# Reading a minibinder interface on a Zoogloea HPt domain protein

A lone tryptophan near the start of the target's chain offers a broad aromatic face at the edge of a largely hydrophobic, helical site. The target is an HPt domain-containing protein from Zoogloea, and the binder is a 78-residue minibinder. All structures and binding effects here are computed predictions, not laboratory measurements.

Target sequence: MSWVTDAFAVLFRHAEDRLTLDELDELSNLAGVASEEAQNLSHICEGLAGLVLADGGSEGPGAGNFQSAASVADLLSHLAHSLDVISGMIDAGQAAQHRAQVLRDQEVPE

Starting binder: MDDFLKRADRIDLMFIRFLSILLRGILKSGKPSPEELEVVEKIERLIRKQLKSGVDEEAFDELQKAAEELLEIIEKKK

Predicted structure:
Amino acid sequence: MSWVTDAFAVLFRHAEDRLTLDELDELSNLAGVASEEAQNLSHICEGLAGLVLADGGSEGPGAGNFQSAASVADLLSHLAHSLDVISGMIDAGQAAQHRAQVLRDQEVPE
Amino acid sequence: MDDFLKRADRIDLMFIRFLSILLRGILKSGKPSPEELEVVEKIERLIRKQLKSGVDEEAFDELQKAAEELLEIIEKKK
């Protein structure tokens, strides 16, 4: 299911000893941006829930923003993919942050 | 709906940047095999194309498949 998350974990394990502090910090920063995007998606989902409730009094098409099963399926597929990417970036970025801190704690500038 | 799709595109671009950084680390890991180099070069071409042209769903699917191929090659080396 979460192939992006698994892929990033494996790729990071193979790369982590070769990444510079700057590169590790860049991965950590991207995880922070991913966390911000998760908050943005949460707000969008709250708005979509409101629209679904407005349509929920009618089963007919054309009463609101969700006119077909295909449109809903497409939206949910995009959401699932986006959440997988966010999860993978957060997990691997947190590992990168931890690795960067280990290097800094050793106080051996590279 | 339109706001969501814009966010999904942004997230896909972030995925591409993240993958690019990881690939740099992997290439530094030693002497990659010819098989690994071939797949990494394919991934780099796909990344470069999407960064220039914007996210294309078909090209993104190809990128995912290539990343899975690379993972299989890496896991075999163990």

The binder's helix 1 lies along target Phe8, Leu11, Leu27, Leu30, Leu41 and Met89, and its basic side chains pair with target Glu23, Glu26 and Glu37. Helix 3 covers target Trp3, Ala7, Val10 and His14. Every edit is in the binder, and each mutant is built on and compared with the running best, initially the starting design. Edits carry forward only where stated.

## The charged borders of the site

Is I21K/G25Y predicted to gain affinity? No, modelled affinity is about unchanged. Binder Lys21 keeps target Leu27 and trades Glu26 for Leu30. Tyr25 reaches target Leu19, Glu23, Glu26 and Leu27, where glycine hardly met the surface. The pose shifts, however, and binder Arg17 loses its salt bridge to target Glu26, so gains and losses may cancel.

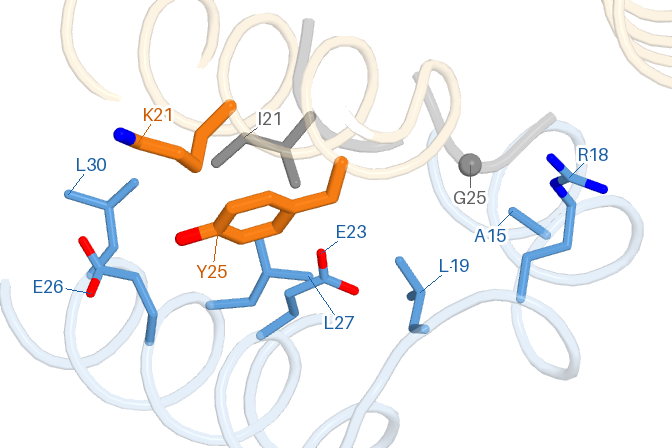
I21K/G25Y near target Leu19, Glu23, Glu26, Leu27 and Leu30, with old side chains gray, new ones orange and target residues blue. Only one of the repeated predictions is pictured each time, with dashes for its possible hydrogen bonds; a bond that most other predictions lack is treated as absent in the text.

Does I74G gain or lose predicted affinity against the running best? It loses affinity in the model. Binder Ile74, in helix 3, rests against target His14, while the mutant cannot be placed reliably. Glycine removes the side chain and tends to loosen helices, and either effect could be responsible.

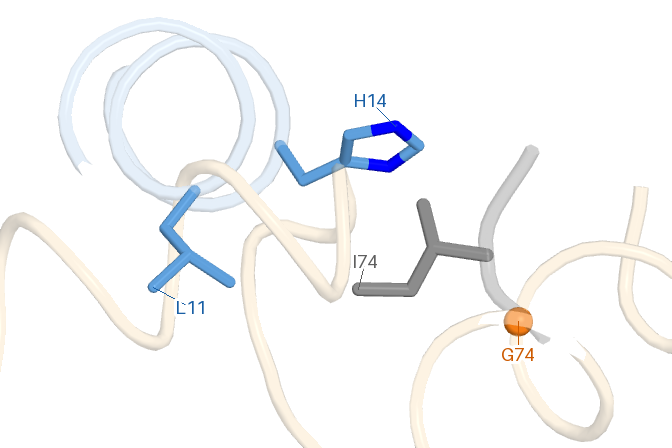
I74G laid onto the earlier design's pose, beside target Leu11 and His14.

What is the verdict on R7T/K28R: a help, a hindrance, or neither? A predicted help, and both edits enter the running best. Binder Arg7 pairs with target Glu37 and touches Asn40 and Ile44, whereas the smaller Thr7 sits against target Leu41. Arg28 keeps the lysine's contacts with target Glu23 and Arg18 and adds a hydrogen bond to the Arg18 backbone. This mutant alone cannot divide the credit.

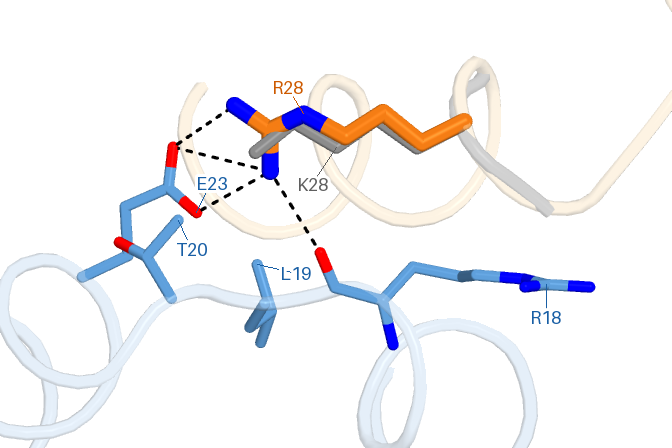
K28R among target Arg18, Leu19, Thr20 and Glu23.

## The middle of helix 1

Is F18A/I21R expected to raise affinity? No, predicted affinity falls sharply. Binder Phe18 fills a pocket lined by target Phe8, Leu27, Leu30, Met89, Ala92 and Gly93, of which alanine reaches only Phe8 and Leu30. Arg21 replaces isoleucine's packing against target Glu23, Glu26 and Leu27 with a salt bridge to Glu26. The emptied pocket is a likely cause, though both edits remove packing.

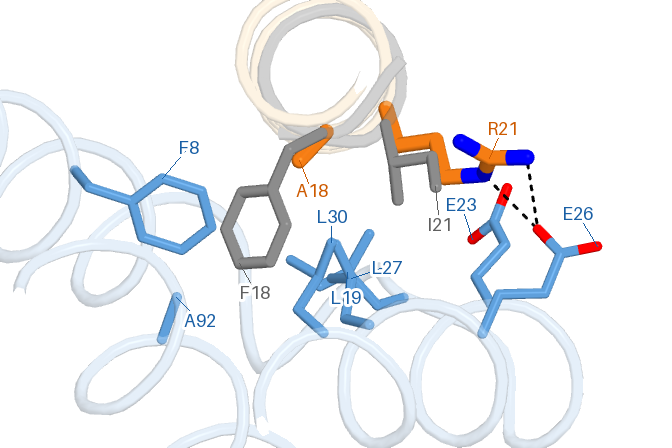
F18A/I21R with target Phe8, Glu23, Glu26, Leu27, Leu30 and Ala92.

Does the model have R17Q/L22F gaining or losing affinity? It loses predicted affinity. Binder Gln17 stays on target Leu30 but gives up the salt bridge to Glu26. Phe22 keeps leucine's contacts with target Phe8, Leu11 and Phe12 and adds Leu27, while binder Ile26 leaves target Leu11. The larger ring may crowd its neighbours, but its effect cannot be separated from the lost charge.

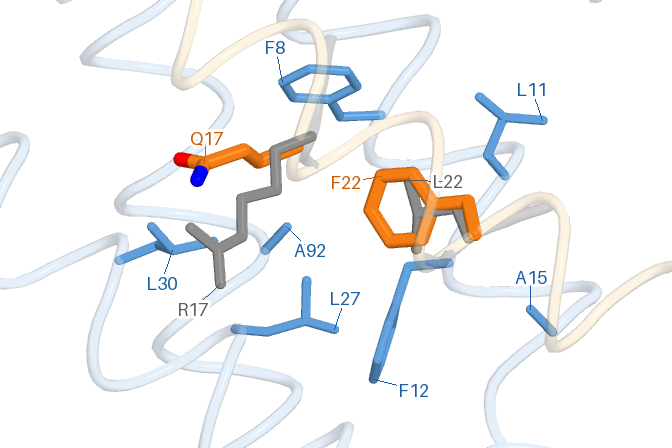
R17Q/L22F with target Phe8, Leu11, Phe12, Leu27 and Leu30.

## The rim and the chain ends

Would Q64K/E75K help binding, hinder it, or neither? Neither, by the prediction. Binder Lys64 lies against target Trp3 as glutamine does and also reaches His81, while position 75 only grazes target Val10 with either charge. These helix 3 positions seem tolerant of long polar side chains.

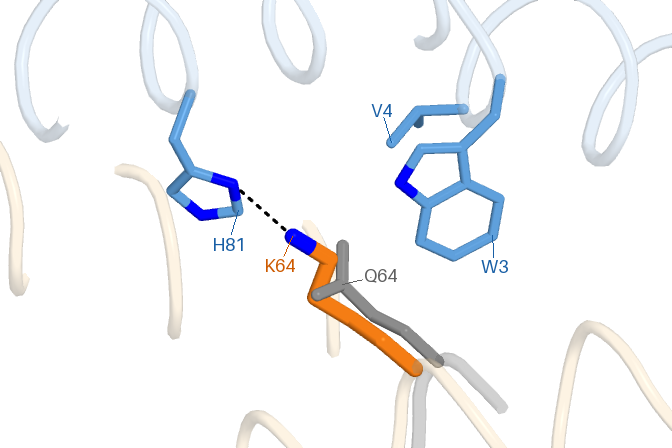
Q64K beside target Trp3, Val4 and His81.

Is M1V a gain-of-affinity edit in the model? No, it reduces predicted affinity. Binder Met1 touches target Leu75, whereas valine meets the polar target Asn65 instead. A short, branched side chain probably lacks the reach for that hydrophobic contact.

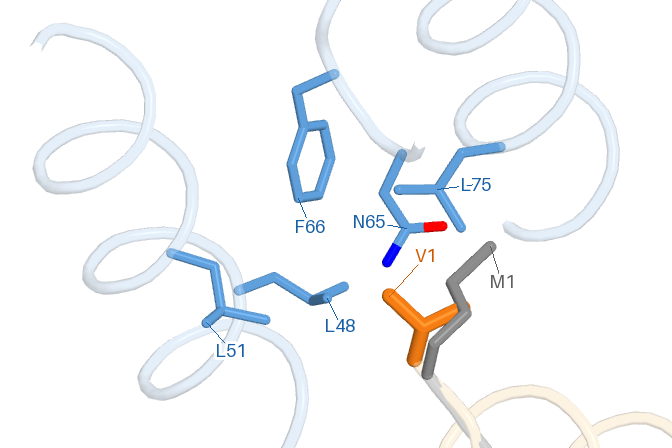
M1V near target Leu48, Asn65, Phe66 and Leu75.

Does R10Y/I21Y gain or lose computed affinity? It is predicted to lose a great deal. In the running best, binder Arg10 pairs with target Glu37, and Ile21 fits against target Glu23, Glu26 and Leu27. The mutant has no trustworthy bound structure, so a lost charge pair and crowding by the rings are only possible explanations.

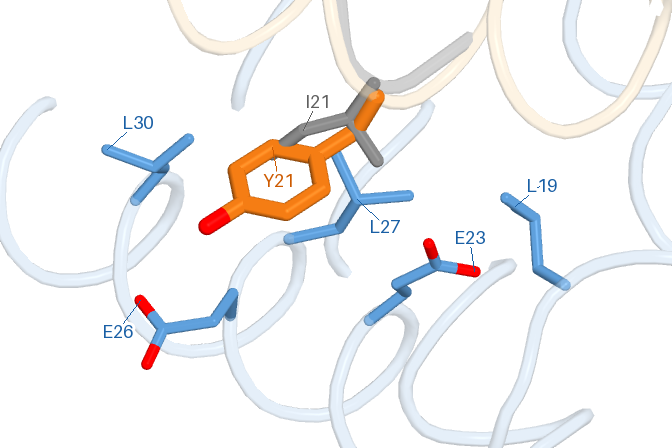
I21Y with target Leu19, Glu23, Glu26, Leu27 and Leu30.

How should we judge K78A: help, hindrance, or neither? Neither, really, in the model. Binder Lys78 sits near the like-charged target Arg13, and alanine removes that repulsion without making a lasting contact. The salt bridge from binder Arg17 to target Glu26 also disappears, which suggests that it is not essential.

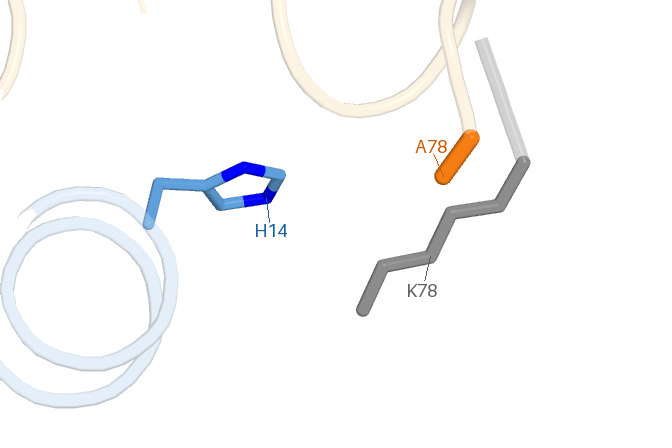
K78A near target His14.

## Helix 1 and the loop after target Arg18

Is F15M/I26Y predicted to gain affinity? Yes, modelled affinity improves greatly, and both edits join the running best. Binder Met15 touches the same target residues as phenylalanine: Trp3, Val4, Phe8 and Val85. Tyr26 keeps target Leu11 and His14 but loses Ala15. In helix 3, binder Phe60 now meets target Trp3, and Gln64 forms a hydrogen bond to it. A flexible methionine may let that helix settle around the tryptophan, or tyrosine may cover the histidine better, but neither edit is tested alone.

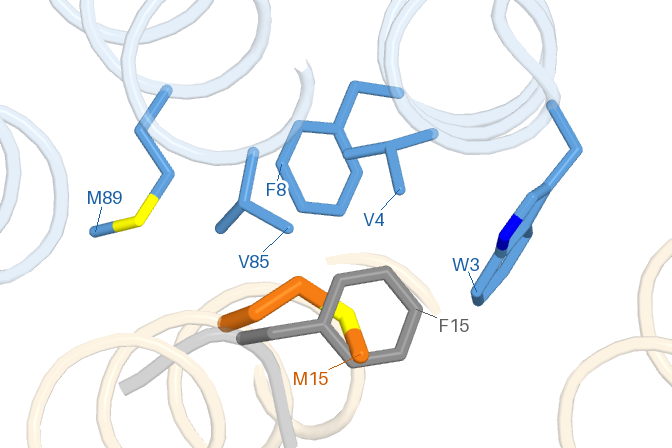
F15M among target Trp3, Val4, Phe8, Val85 and Met89.

Which way does D12N/R28W move predicted affinity? Down, in the model. Binder Asn12 preserves aspartate's hydrogen bond to target His81. Trp28 still leans on target Arg18 but loses both the hydrogen bond to its backbone and the salt bridge to Glu23. Those losses are the more visible explanation, although removing the charge at binder position 12 may contribute.

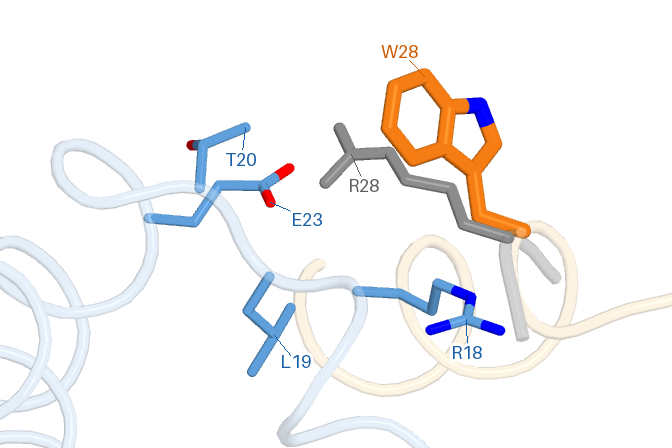
R28W beside target Arg18, Leu19, Thr20 and Glu23.

Is R28K a help, a hindrance, or neither? Neither is predicted, so arginine stays. Binder Lys28 makes the same salt bridge to target Glu23 and the same packing and backbone hydrogen bond with Arg18. Either long, positive side chain appears to serve. This hints that R7T drives the earlier R7T/K28R gain, though the surrounding design has since changed.

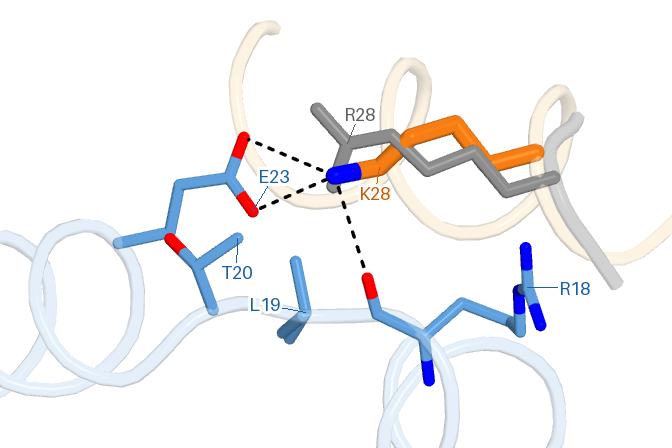
R28K with target Arg18, Leu19, Thr20 and Glu23.

## Hydrophobic patches under helices 1 and 3

Is M1T/L71I expected to raise affinity? No, it lowers predicted affinity. Binder Thr1 loses methionine's contact with target Leu75 and merely brushes Leu48 and Asn65. Ile71 keeps target Ala7 and Val10 but loses Asp6. The resemblance to M1V points toward position 1, without excluding a cost at 71.

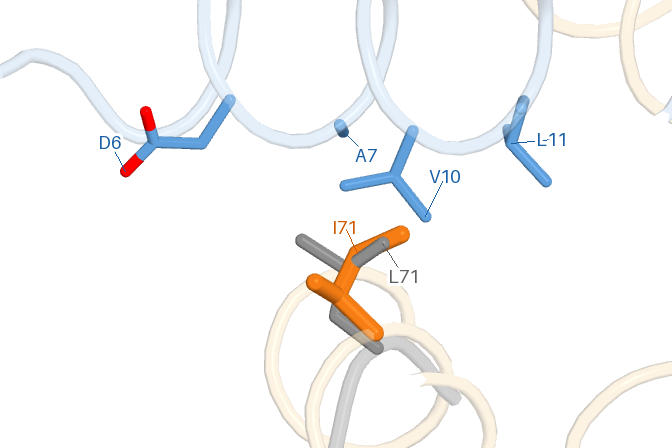
L71I against target Asp6, Ala7, Val10 and Leu11.

Does F18M gain or lose modelled affinity against the running best? It gains predicted affinity and becomes the running best. Binder Met18 retains target Phe8, Leu27, Leu30 and Met89, exchanging Ala92 and Gly93 for Ala31. Nearby, binder Met15 gains target Met89, and binder Leu22 gains target Leu27. Methionine plausibly fills the pocket as alanine cannot, while adapting to its shape more readily than a rigid ring.

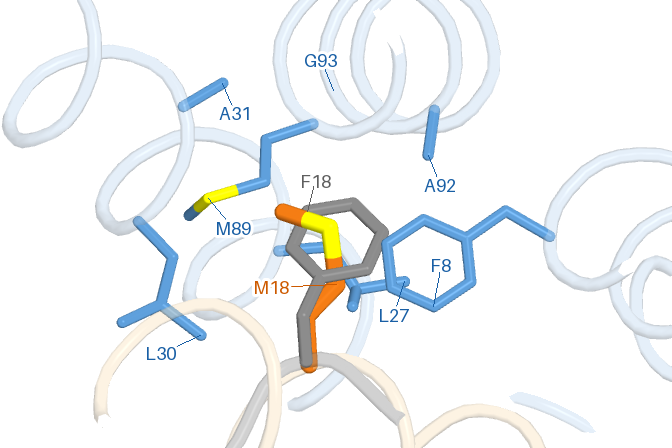
F18M among target Phe8, Leu27, Leu30, Ala31, Met89, Ala92 and Gly93.

What is your call on R28K/L71V: help, hindrance, or neither? Neither, as computed. Binder Lys28 again holds target Arg18 and Glu23, and Val71 keeps target Ala7 and Val10 while losing Asp6. Since Ile71 loses that same contact, the case grows that M1T accounts for the M1T/L71I result.

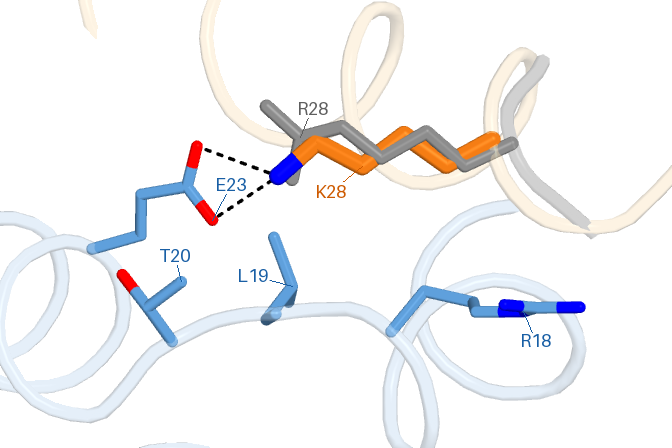
R28K next to target Arg18, Leu19, Thr20 and Glu23.

Is R17P/L19F a gain-of-affinity mutant in the model? No, predicted affinity drops steeply. Binder Pro17 touches target Leu30 just as arginine does, and Phe19 adds target Leu11 to leucine's contact with Phe8. These local contacts do not explain the drop. Proline lacks the backbone NH that a helix needs for hydrogen bonding, so strain in helix 1 is a reasonable inference, though the added ring may also matter.

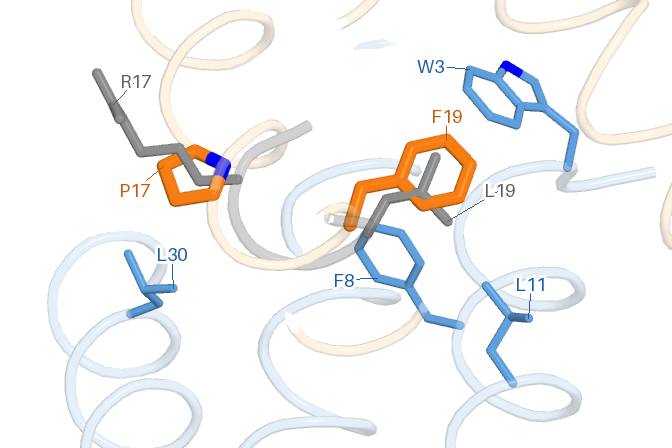
R17P/L19F with target Trp3, Phe8, Leu11 and Leu30.

## Polar contacts around target Trp3 and His14

Does Q64E gain or lose predicted affinity? Neither; affinity is about conserved in the model. Binder Glu64 still lies against target Trp3 but loses glutamine's hydrogen bond to it, suggesting that this bond contributes little by itself.

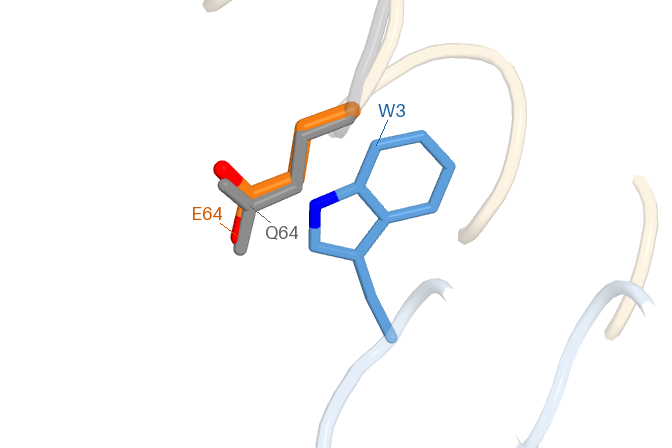
Q64E beside target Trp3.

Would you call Q64E/K78E a help, a hindrance, or neither? Neither, the prediction says. Binder Glu64 again keeps only its packing against target Trp3. Where lysine just skims target His14, Glu78 forms a hydrogen bond to it and a salt bridge to target Arg13. At a chain end, competition from water and the cost of lost mobility may offset such bonds.

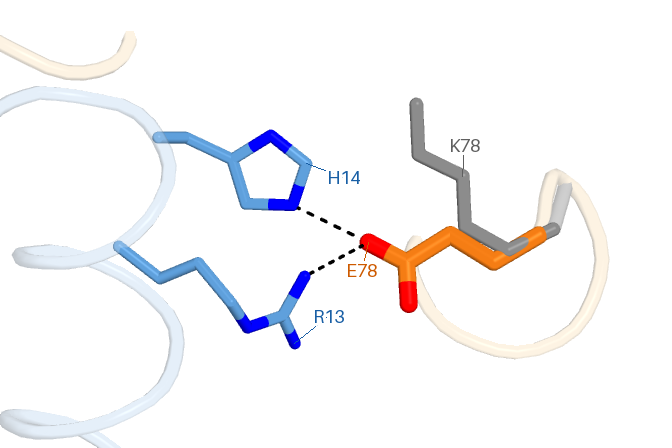
K78E with target Arg13 and His14.

Is S29T predicted to improve affinity? No, computed affinity stays about level. Binder Ser29 rests on target His14, while threonine makes only glancing contact with target His14, Ala15 and Arg18. Binder Lys31 gains a hydrogen bond to that histidine and binder Leu23 reaches target Leu11, which may compensate.

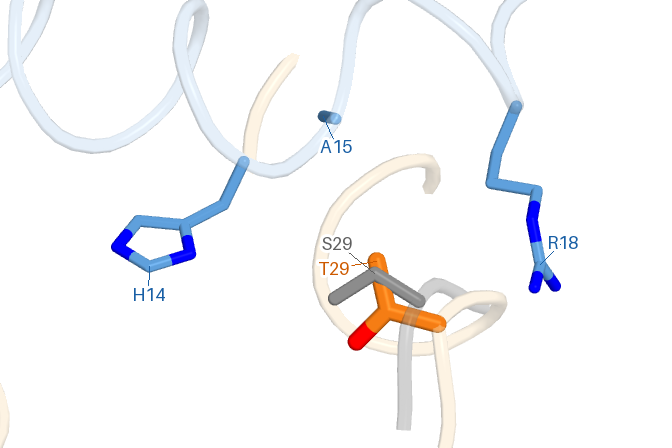
S29T near target His14, Ala15 and Arg18.

## The whole interface

The overall best design carries R7T/F15M/F18M/I26Y/K28R. It is predicted to bind far better than the starting design, and its interface is modelled with confidence.

Final binder: MDDFLKTADRIDLMMIRMLSILLRGYLRSGKPSPEELEVVEKIERLIRKQLKSGVDEEAFDELQKAAEELLEIIEKKK

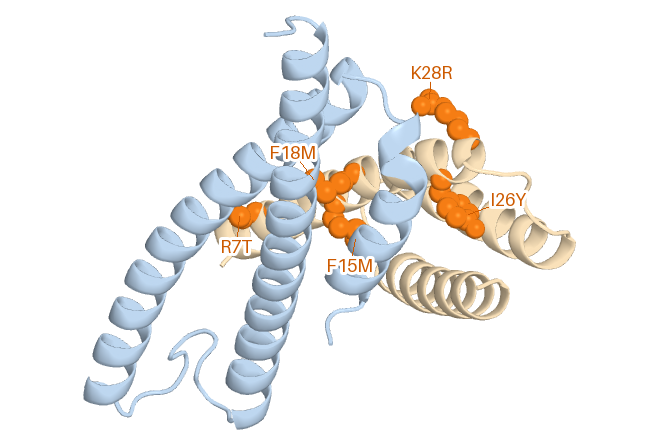
The final complex, with the target pale blue, the binder pale orange and the side chains that differ from the start as orange spheres.

The predictions favor a continuous hydrophobic face on binder helix 1. At its centre, position 18 suits a sizeable, flexible side chain between target Phe8, Leu27, Leu30 and Met89, and methionine in place of phenylalanine is the one gain traced to a single edit. Binder Met15 and Tyr26 are strongly favored as a pair. Binder Phe4, Ile11 and Met14 extend this face but are never varied, so their importance rests on contacts alone.

Toward the ends of that helix, the models favor Met1 reaching target Leu75, probably a small Thr7 against target Leu41, and arginine or lysine at 28 facing target Glu23 and the Arg18 backbone. On helix 3, they favor keeping Ile74 and accept leucine or valine at 71. Binder positions 29, 64, 75 and 78 tolerate the edits tried, and extra polar bonds at the rim bring no clear predicted benefit.

The predictions argue against shortening binder Met1 or placing glycine at 74. With less certainty, because these edits come in pairs, they also argue against alanine at 18, proline within helix 1, an uncharged residue at 28, and aromatic rings at 10, 21 or 22.